Designing a minibinder against a phage gp6-like head-tail connector protein

The starting design is a helical minibinder of 92 residues that rests mainly its first and fourth helices against the target, a phage gp6-like head-tail connector protein from Brucellaceae. All structures and binding effects described here are computer predictions, not measurements.

Target sequence: MVKLVTLEAVKRRQRIFHDDDDTDLDAMIEQASDIILNYINKSDPAWNDQTAPPLIQAAVLLQVGFMWANRGDADPLYAPADGYLDRRITSILYRYRKPVLA

Starting design: SEPIEQEFVDDSESVINRLVGRKMTEEEAEIVRRFLAAAREALRKGELGTDKKIRKLVKKHLGELLNEDQIDPLVFVVGVLYDAARKKMAAQ

Modelled complex:
């Protein structure tokens, strides 16, 4: 599974100063990375947490932030079965998106 | 350095344009250009290291162009872009 941002970057952006939730955050990073890659329809980007473009990393970090903030809610703001990504995230991904039908 | 700074400016501008999501007037475009120039200077000086500083700069220049739903993600993204640019500059 691909991780496009480091755990350290997530913890810095969310101001998490402990290690108690590292396993959960790591899973969120994998899930958010997959959601972003699927949205831009990029099957093999050759990216990792060091080479992903800064805007892609920003999108993943923002998605992890939504998942983290809503981790106790019944309907978290990540791309569930309905395929919805927050408009704020899709706005920064627009230029990277490949057409699905091409 | 100049290429790193230009990438930061170009990426920030791209995000602003997408968040606005409509054609801007020349007056609005000038406001964005002033913000980008100030942000480039702040990047060069290492002065955007906290969300508080970034939000202050964004609201100073873009506060009448963007609402809070647009400002929040812009502050977040500029922070990520800033950190990446500073890391590249430090690696030189």

On the binder's fourth helix, Phe76, Val77, Val80, Leu81 and Ala84 cover a hydrophobic patch formed by target Pro54, Leu55, Ala58, Leu61, Leu62 and Ile92. On its first helix, Val15 meets target Ile92, and Asp11 forms a salt bridge with target Arg95. Binder Asp51 and Asp83 pair with target Arg13. Each trial mutates the working design, the best so far, and is compared with it.

What happens when binder Arg18, in the first helix, is mutated to Gly? Predicted affinity increases greatly, and the mutation is kept. The arginine lies against target Ser91 and Tyr94. Glycine only grazes them, but binder Leu19 now settles against Ser91, suggesting that removing the long side chain lets the helix fit more closely.

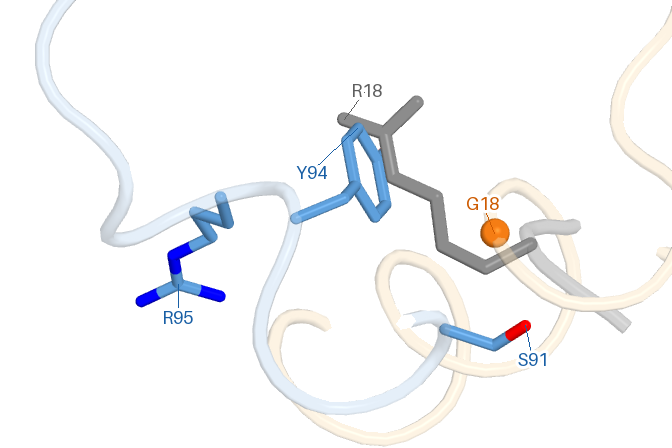
Arg18 to Gly, with the old side chain in gray, the new residue in orange, and target Ser91, Tyr94 and Arg95 in blue. Throughout, dashed lines are the polar contacts of just the one model drawn; the discussion ignores those that don't recur across predictions.

How do Asp11 to Glu, Val15 to Leu and Gly18 to Trp fare together? Predicted binding is sharply reduced. Glu11 keeps the bridge to target Arg95 but leaves target Leu55. Leu15 and Trp18 both reach target Tyr94, while binder Leu19 loses target Ser91. The added bulk may displace the first helix, though no single mutation can be blamed.

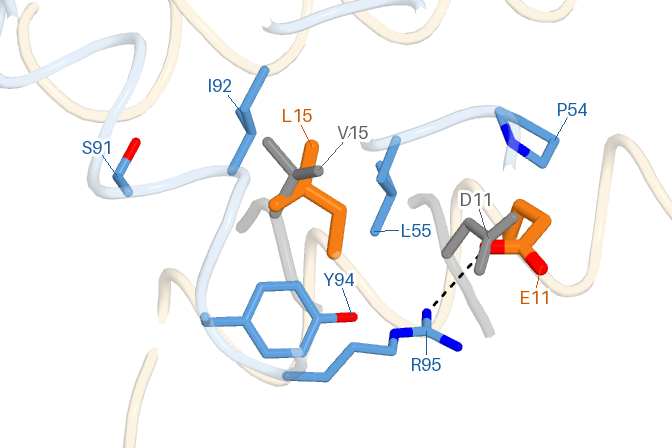
Asp11 to Glu and Val15 to Leu, with target Leu55, Ile92, Tyr94 and Arg95.

What does Leu19 to Val do? Predicted affinity decreases. Leucine rests against target Ser91, whereas the shorter valine hardly reaches it, so length probably matters at this first-helix position.

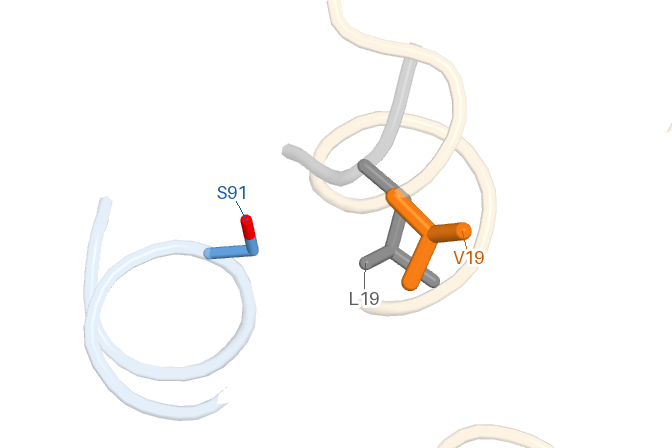
Leu19 to Val beside target Ser91.

What about Asp10 to Ala, Val80 to Phe and Lys87 to Gln? The combination is predicted to be damaging. Phe80 spreads onto target Pro54 and Gln57 but gives up valine's contact with target Arg13. The other two mutations remove faint contacts with target Arg95 and Gln50. Each one's share of the loss is unclear.

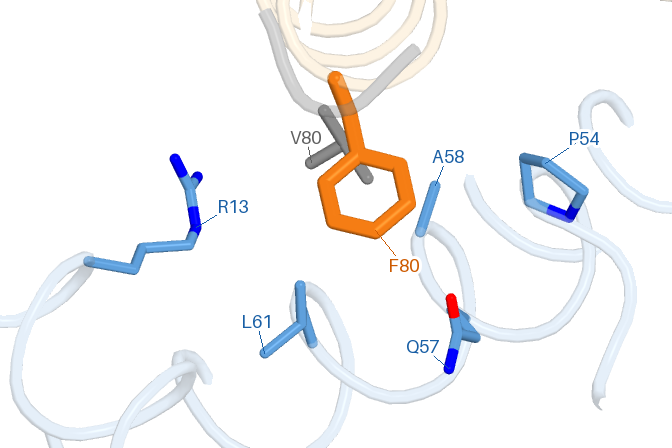
Val80 to Phe among target Arg13, Pro54, Gln57, Ala58 and Leu61.

What follows from Gly18 to Phe alone? Predicted affinity decreases steeply. Glycine sits lightly by target Ser91 and Tyr94, but with phenylalanine the binder cannot be placed reliably. A plausible reading is that this fit leaves no room for a ring.

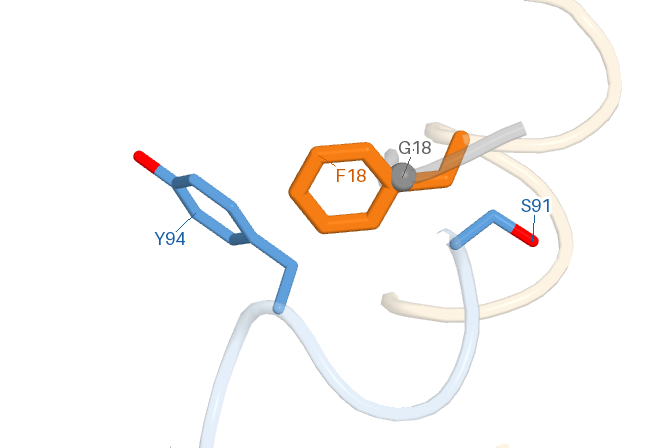
Gly18 to Phe with target Ser91 and Tyr94.

How does the design respond to Ser14 to Asp, Val80 to Ile and Lys87 to Glu? Predicted binding is greatly reduced. Asp14 gains a salt bridge with target Arg95, but along the fourth helix Ile80 loses target Arg13, Leu81 loses target Pro54, and Glu87 makes no lasting contact. These losses may outweigh the new charge pair.

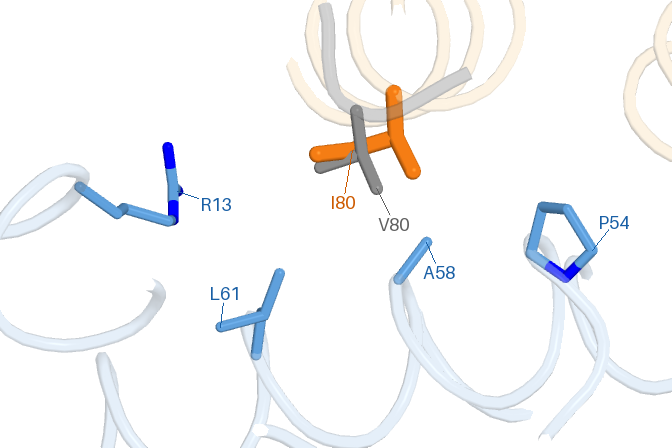
Val80 to Ile with target Arg13, Pro54, Ala58 and Leu61.

What comes of Asp69 to Glu, Ala84 to His and Lys88 to Met, all in the fourth helix? They are predicted to be advantageous, and all three enter the working design. Binder residue 69 still skims target Arg88, His84 lies on target Pro54 as alanine does, and Met88 drops lysine's faint contact with that proline. The contacts do not explain the gain.

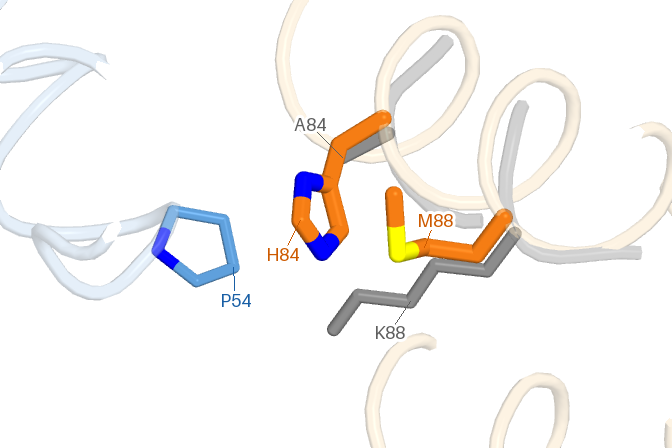
Ala84 to His and Lys88 to Met near target Pro54.

What is the effect of Glu69 to Gln? Predicted binding is essentially unchanged, so Glu69 stays. Both side chains only brush target Arg88, and the negative charge appears to matter little in this design.

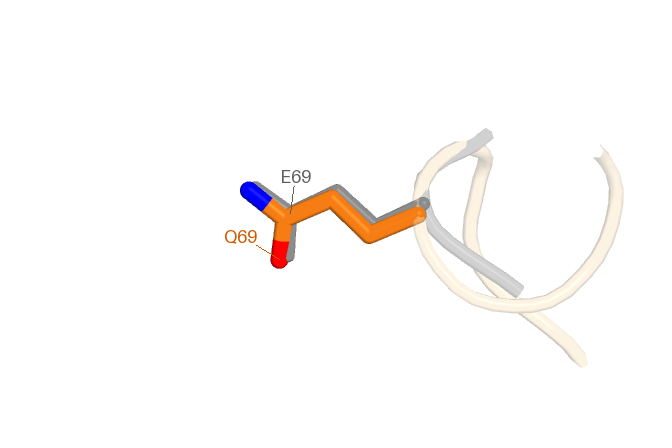
Glu69 to Gln, with no target residue near enough to be drawn.

What about Glu7 to Lys, Val15 to Ile and Gly18 to Lys? This first-helix set is predicted to be severely damaging. In the working design, the Gly18 backbone hydrogen-bonds to target Ser91, while the variant has no dependable placement. Crowding at position 18 or added positive charge near an arginine-rich surface could contribute.

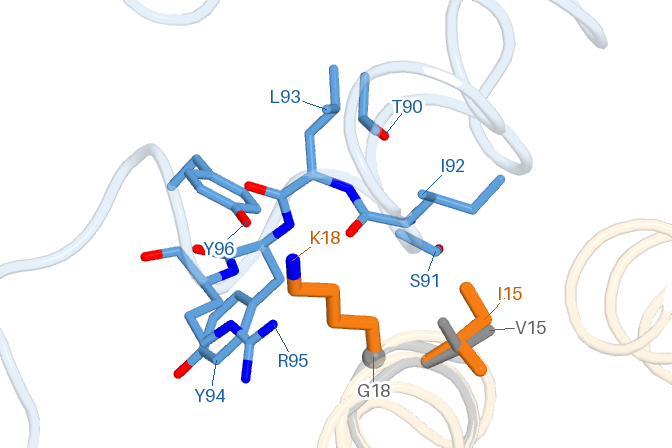
Gly18 to Lys and Val15 to Ile, laid onto the earlier design's pose, with target Ser91, Ile92 and Tyr94.

How do Asp10 to Gly, Phe76 to Ala and Leu81 to Val turn out? Predicted affinity decreases greatly. Phe76 spans target Arg13, Leu61 and Leu62, of which alanine retains only Leu62. Val81 keeps target Pro54 but loses target Leu55. The smaller side chains probably leave the hydrophobic patch poorly covered, and glycine may also loosen the first helix.

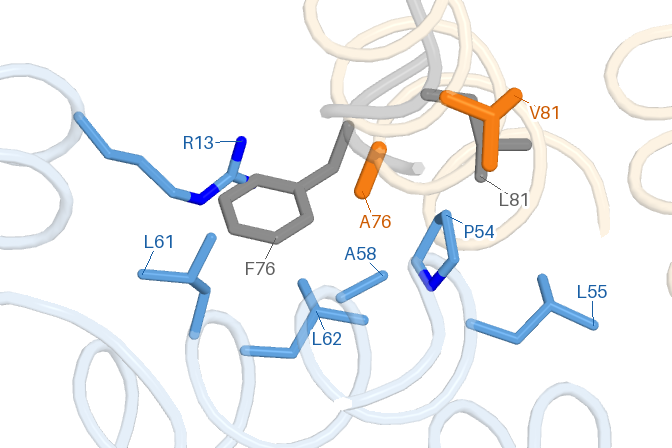
Phe76 to Ala and Leu81 to Val, with target Arg13, Pro54, Leu55, Leu61 and Leu62.

What happens with Leu19 to Gln, Pro73 to Trp and Gly79 to Gln? Predicted binding is strongly reduced. Trp73 reaches target Leu62, Asp86 and Ile89, and Gln19 hydrogen-bonds to target Ser91. However, the backbone bonds from binder positions 18 and 79 to target Ser91 and Arg13 disappear, and Val77 loses target Ile92. The new contacts seem to come at the expense of the existing fit.

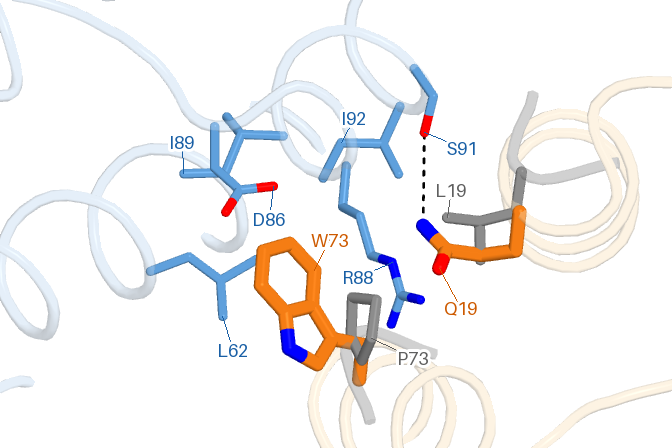
Pro73 to Trp and Leu19 to Gln, with target Leu62, Asp86, Arg88, Ile89 and Ser91.

And Gly79 to Tyr by itself? It is predicted to be damaging. Tyrosine finds no stable partner, and target Arg13 loses its bond to the binder backbone here, its contact with binder Val80 and its bridge to binder Asp83. Glycine probably leaves the space that this arginine needs.

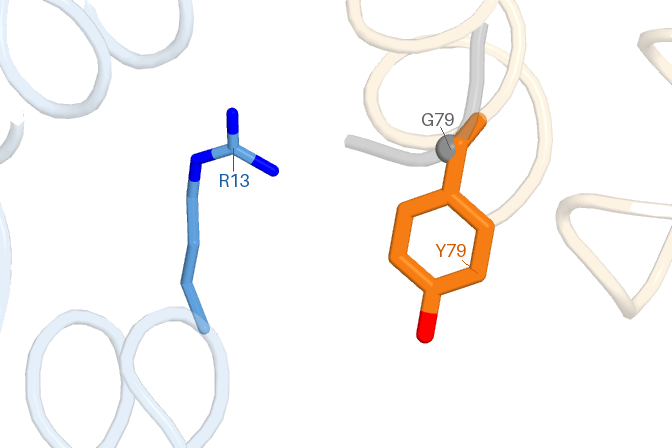
Gly79 to Tyr beside target Arg13.

How does Val15 to Lys fare? There is a large decrease in predicted affinity. Valine lightly contacts target Leu55 and Ile92, while lysine hydrogen-bonds to target Ser91 and the backbone of target Arg88. Binder Gly18 and Leu19 lose their hold on Ser91, and Asp11 loses its bridge to target Arg95, so the long, charged side chain appears to disrupt its neighbours.

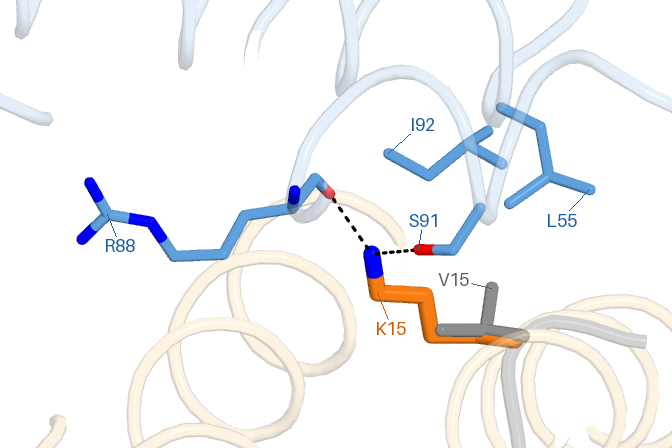
Val15 to Lys among target Leu55, Arg88, Ser91 and Ile92.

What does Ser14 to Glu bring? Predicted binding is reduced. Serine only grazes target Leu55 and Arg95, whereas glutamate lies along Arg95 and forms a salt bridge with it. These seemingly favorable contacts leave the loss unexplained.

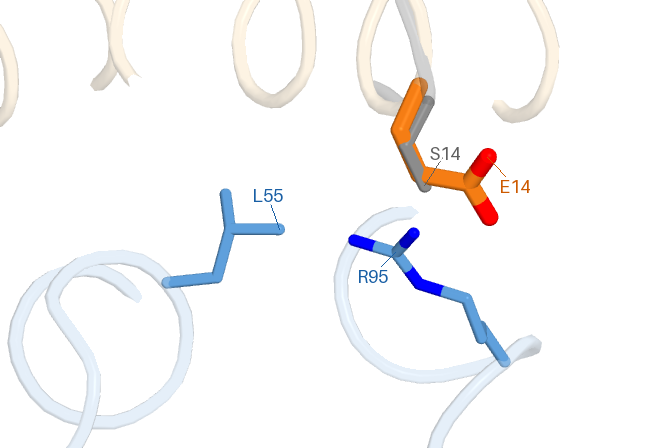
Ser14 to Glu with target Leu55 and Arg95.

What about Pro73 to Thr, in the fourth helix? Predicted binding is improved, and the mutation joins the working design. Threonine keeps proline's contact with target Arg88 and adds target Ile92. Binder Glu69 also settles against Arg88, and the Asp10 backbone hydrogen-bonds to target Arg95. A compact side chain without proline's backbone constraint may seat the helix better.

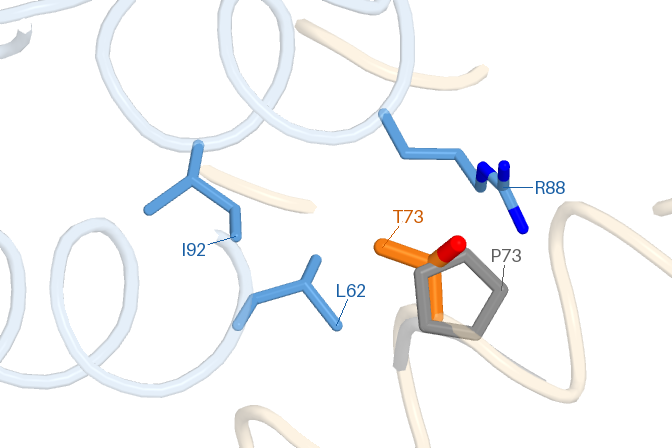
Pro73 to Thr with target Leu62, Arg88 and Ile92.

What results from Asp10 to Leu? It is predicted to be tolerated, with no clear gain, so Asp10 stays. The backbone bond to target Arg95 fades to a light touch. Binder Gly79 and Val80 also lose target Arg13, while Phe76 and Val80 gain target Ala58 and Pro54, respectively, perhaps in compensation.

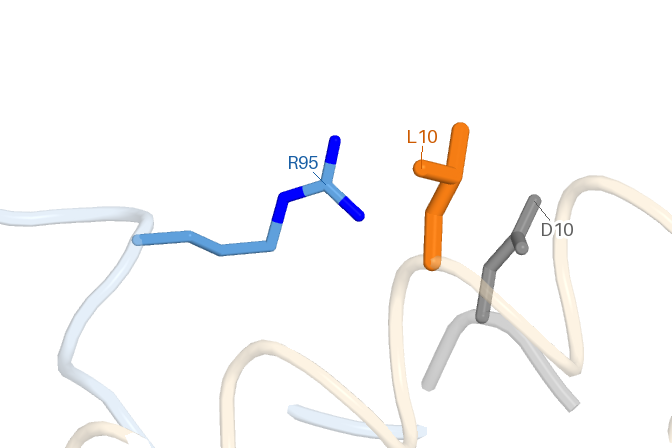
Asp10 to Leu beside target Arg95.

How do Phe76 to Leu, Leu81 to Lys and Asp83 to Glu fare? Predicted affinity decreases sharply. Leu76 retains the ring's partners, but Lys81 brings a charge to the nonpolar target Pro54 and Leu55, and Glu83 loses aspartate's bridges to target Arg12 and Arg13. Both look costly, although neither is tested alone.

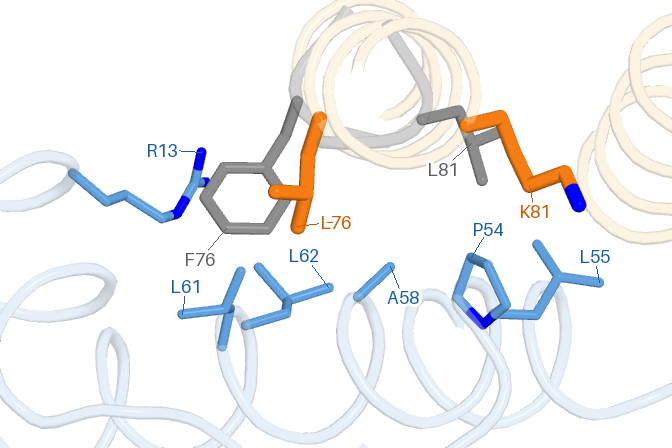
Phe76 to Leu and Leu81 to Lys, with target Arg13, Pro54, Leu55, Leu61 and Leu62.

What happens with Asp11 to Asn, Ser14 to Asp and Asp83 to Ala? Predicted binding is reduced. Asn11 stays against target Leu55, but the bridge to target Arg95 passes to Asp14. Ala83 cannot pair with target Arg12 or Arg13, so the new bridge may not repay those lost.

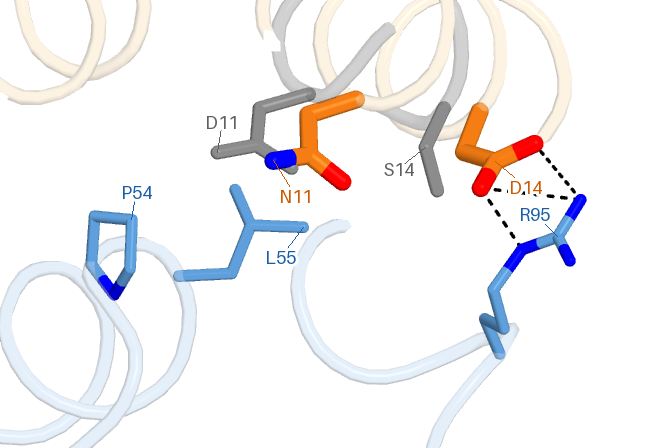
Asp11 to Asn and Ser14 to Asp, with target Pro54, Leu55 and Arg95.

The best design overall carries Arg18 to Gly, Asp69 to Glu, Pro73 to Thr, Ala84 to His and Lys88 to Met. Its predicted binding is greatly improved over the start, and its interface is modelled with confidence.

Final design: SEPIEQEFVDDSESVINGLVGRKMTEEEAEIVRRFLAAAREALRKGELGTDKKIRKLVKKHLGELLNEEQIDTLVFVVGVLYDHARKMMAAQ

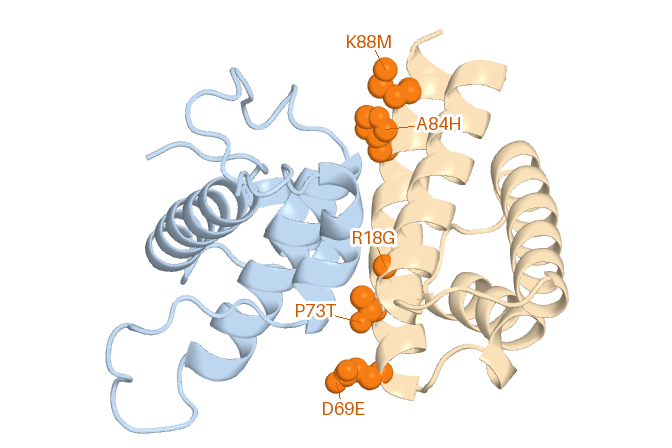
The final complex, with the target in pale blue, the binder in pale orange and side chains that differ from the start as orange spheres.

For this target, the predictions favor a hydrophobic helical face bordered by acidic residues. Binder Phe76, Val77, Val80 and Leu81 cover the nonpolar patch, with compact Thr73 and His84 at either end. Binder Asp11 pairs with target Arg95, Asp51 with target Arg15, and Asp83 with target Arg12 and Arg13. Support for most of these comes from contacts or grouped mutations. Single mutations point more directly to threonine at binder position 73, glycine at 18 and 79, leucine over valine at 19, and valine over lysine at 15. Positions 10 and 69 appear more forgiving.

The predictions argue against bulk at either glycine, glutamate at binder position 14 and, less directly, shrinking or charging the hydrophobic face. They favor preserving the close fit around target Ser91 and Arg13 over adding side chains that make new contacts while displacing their neighbours.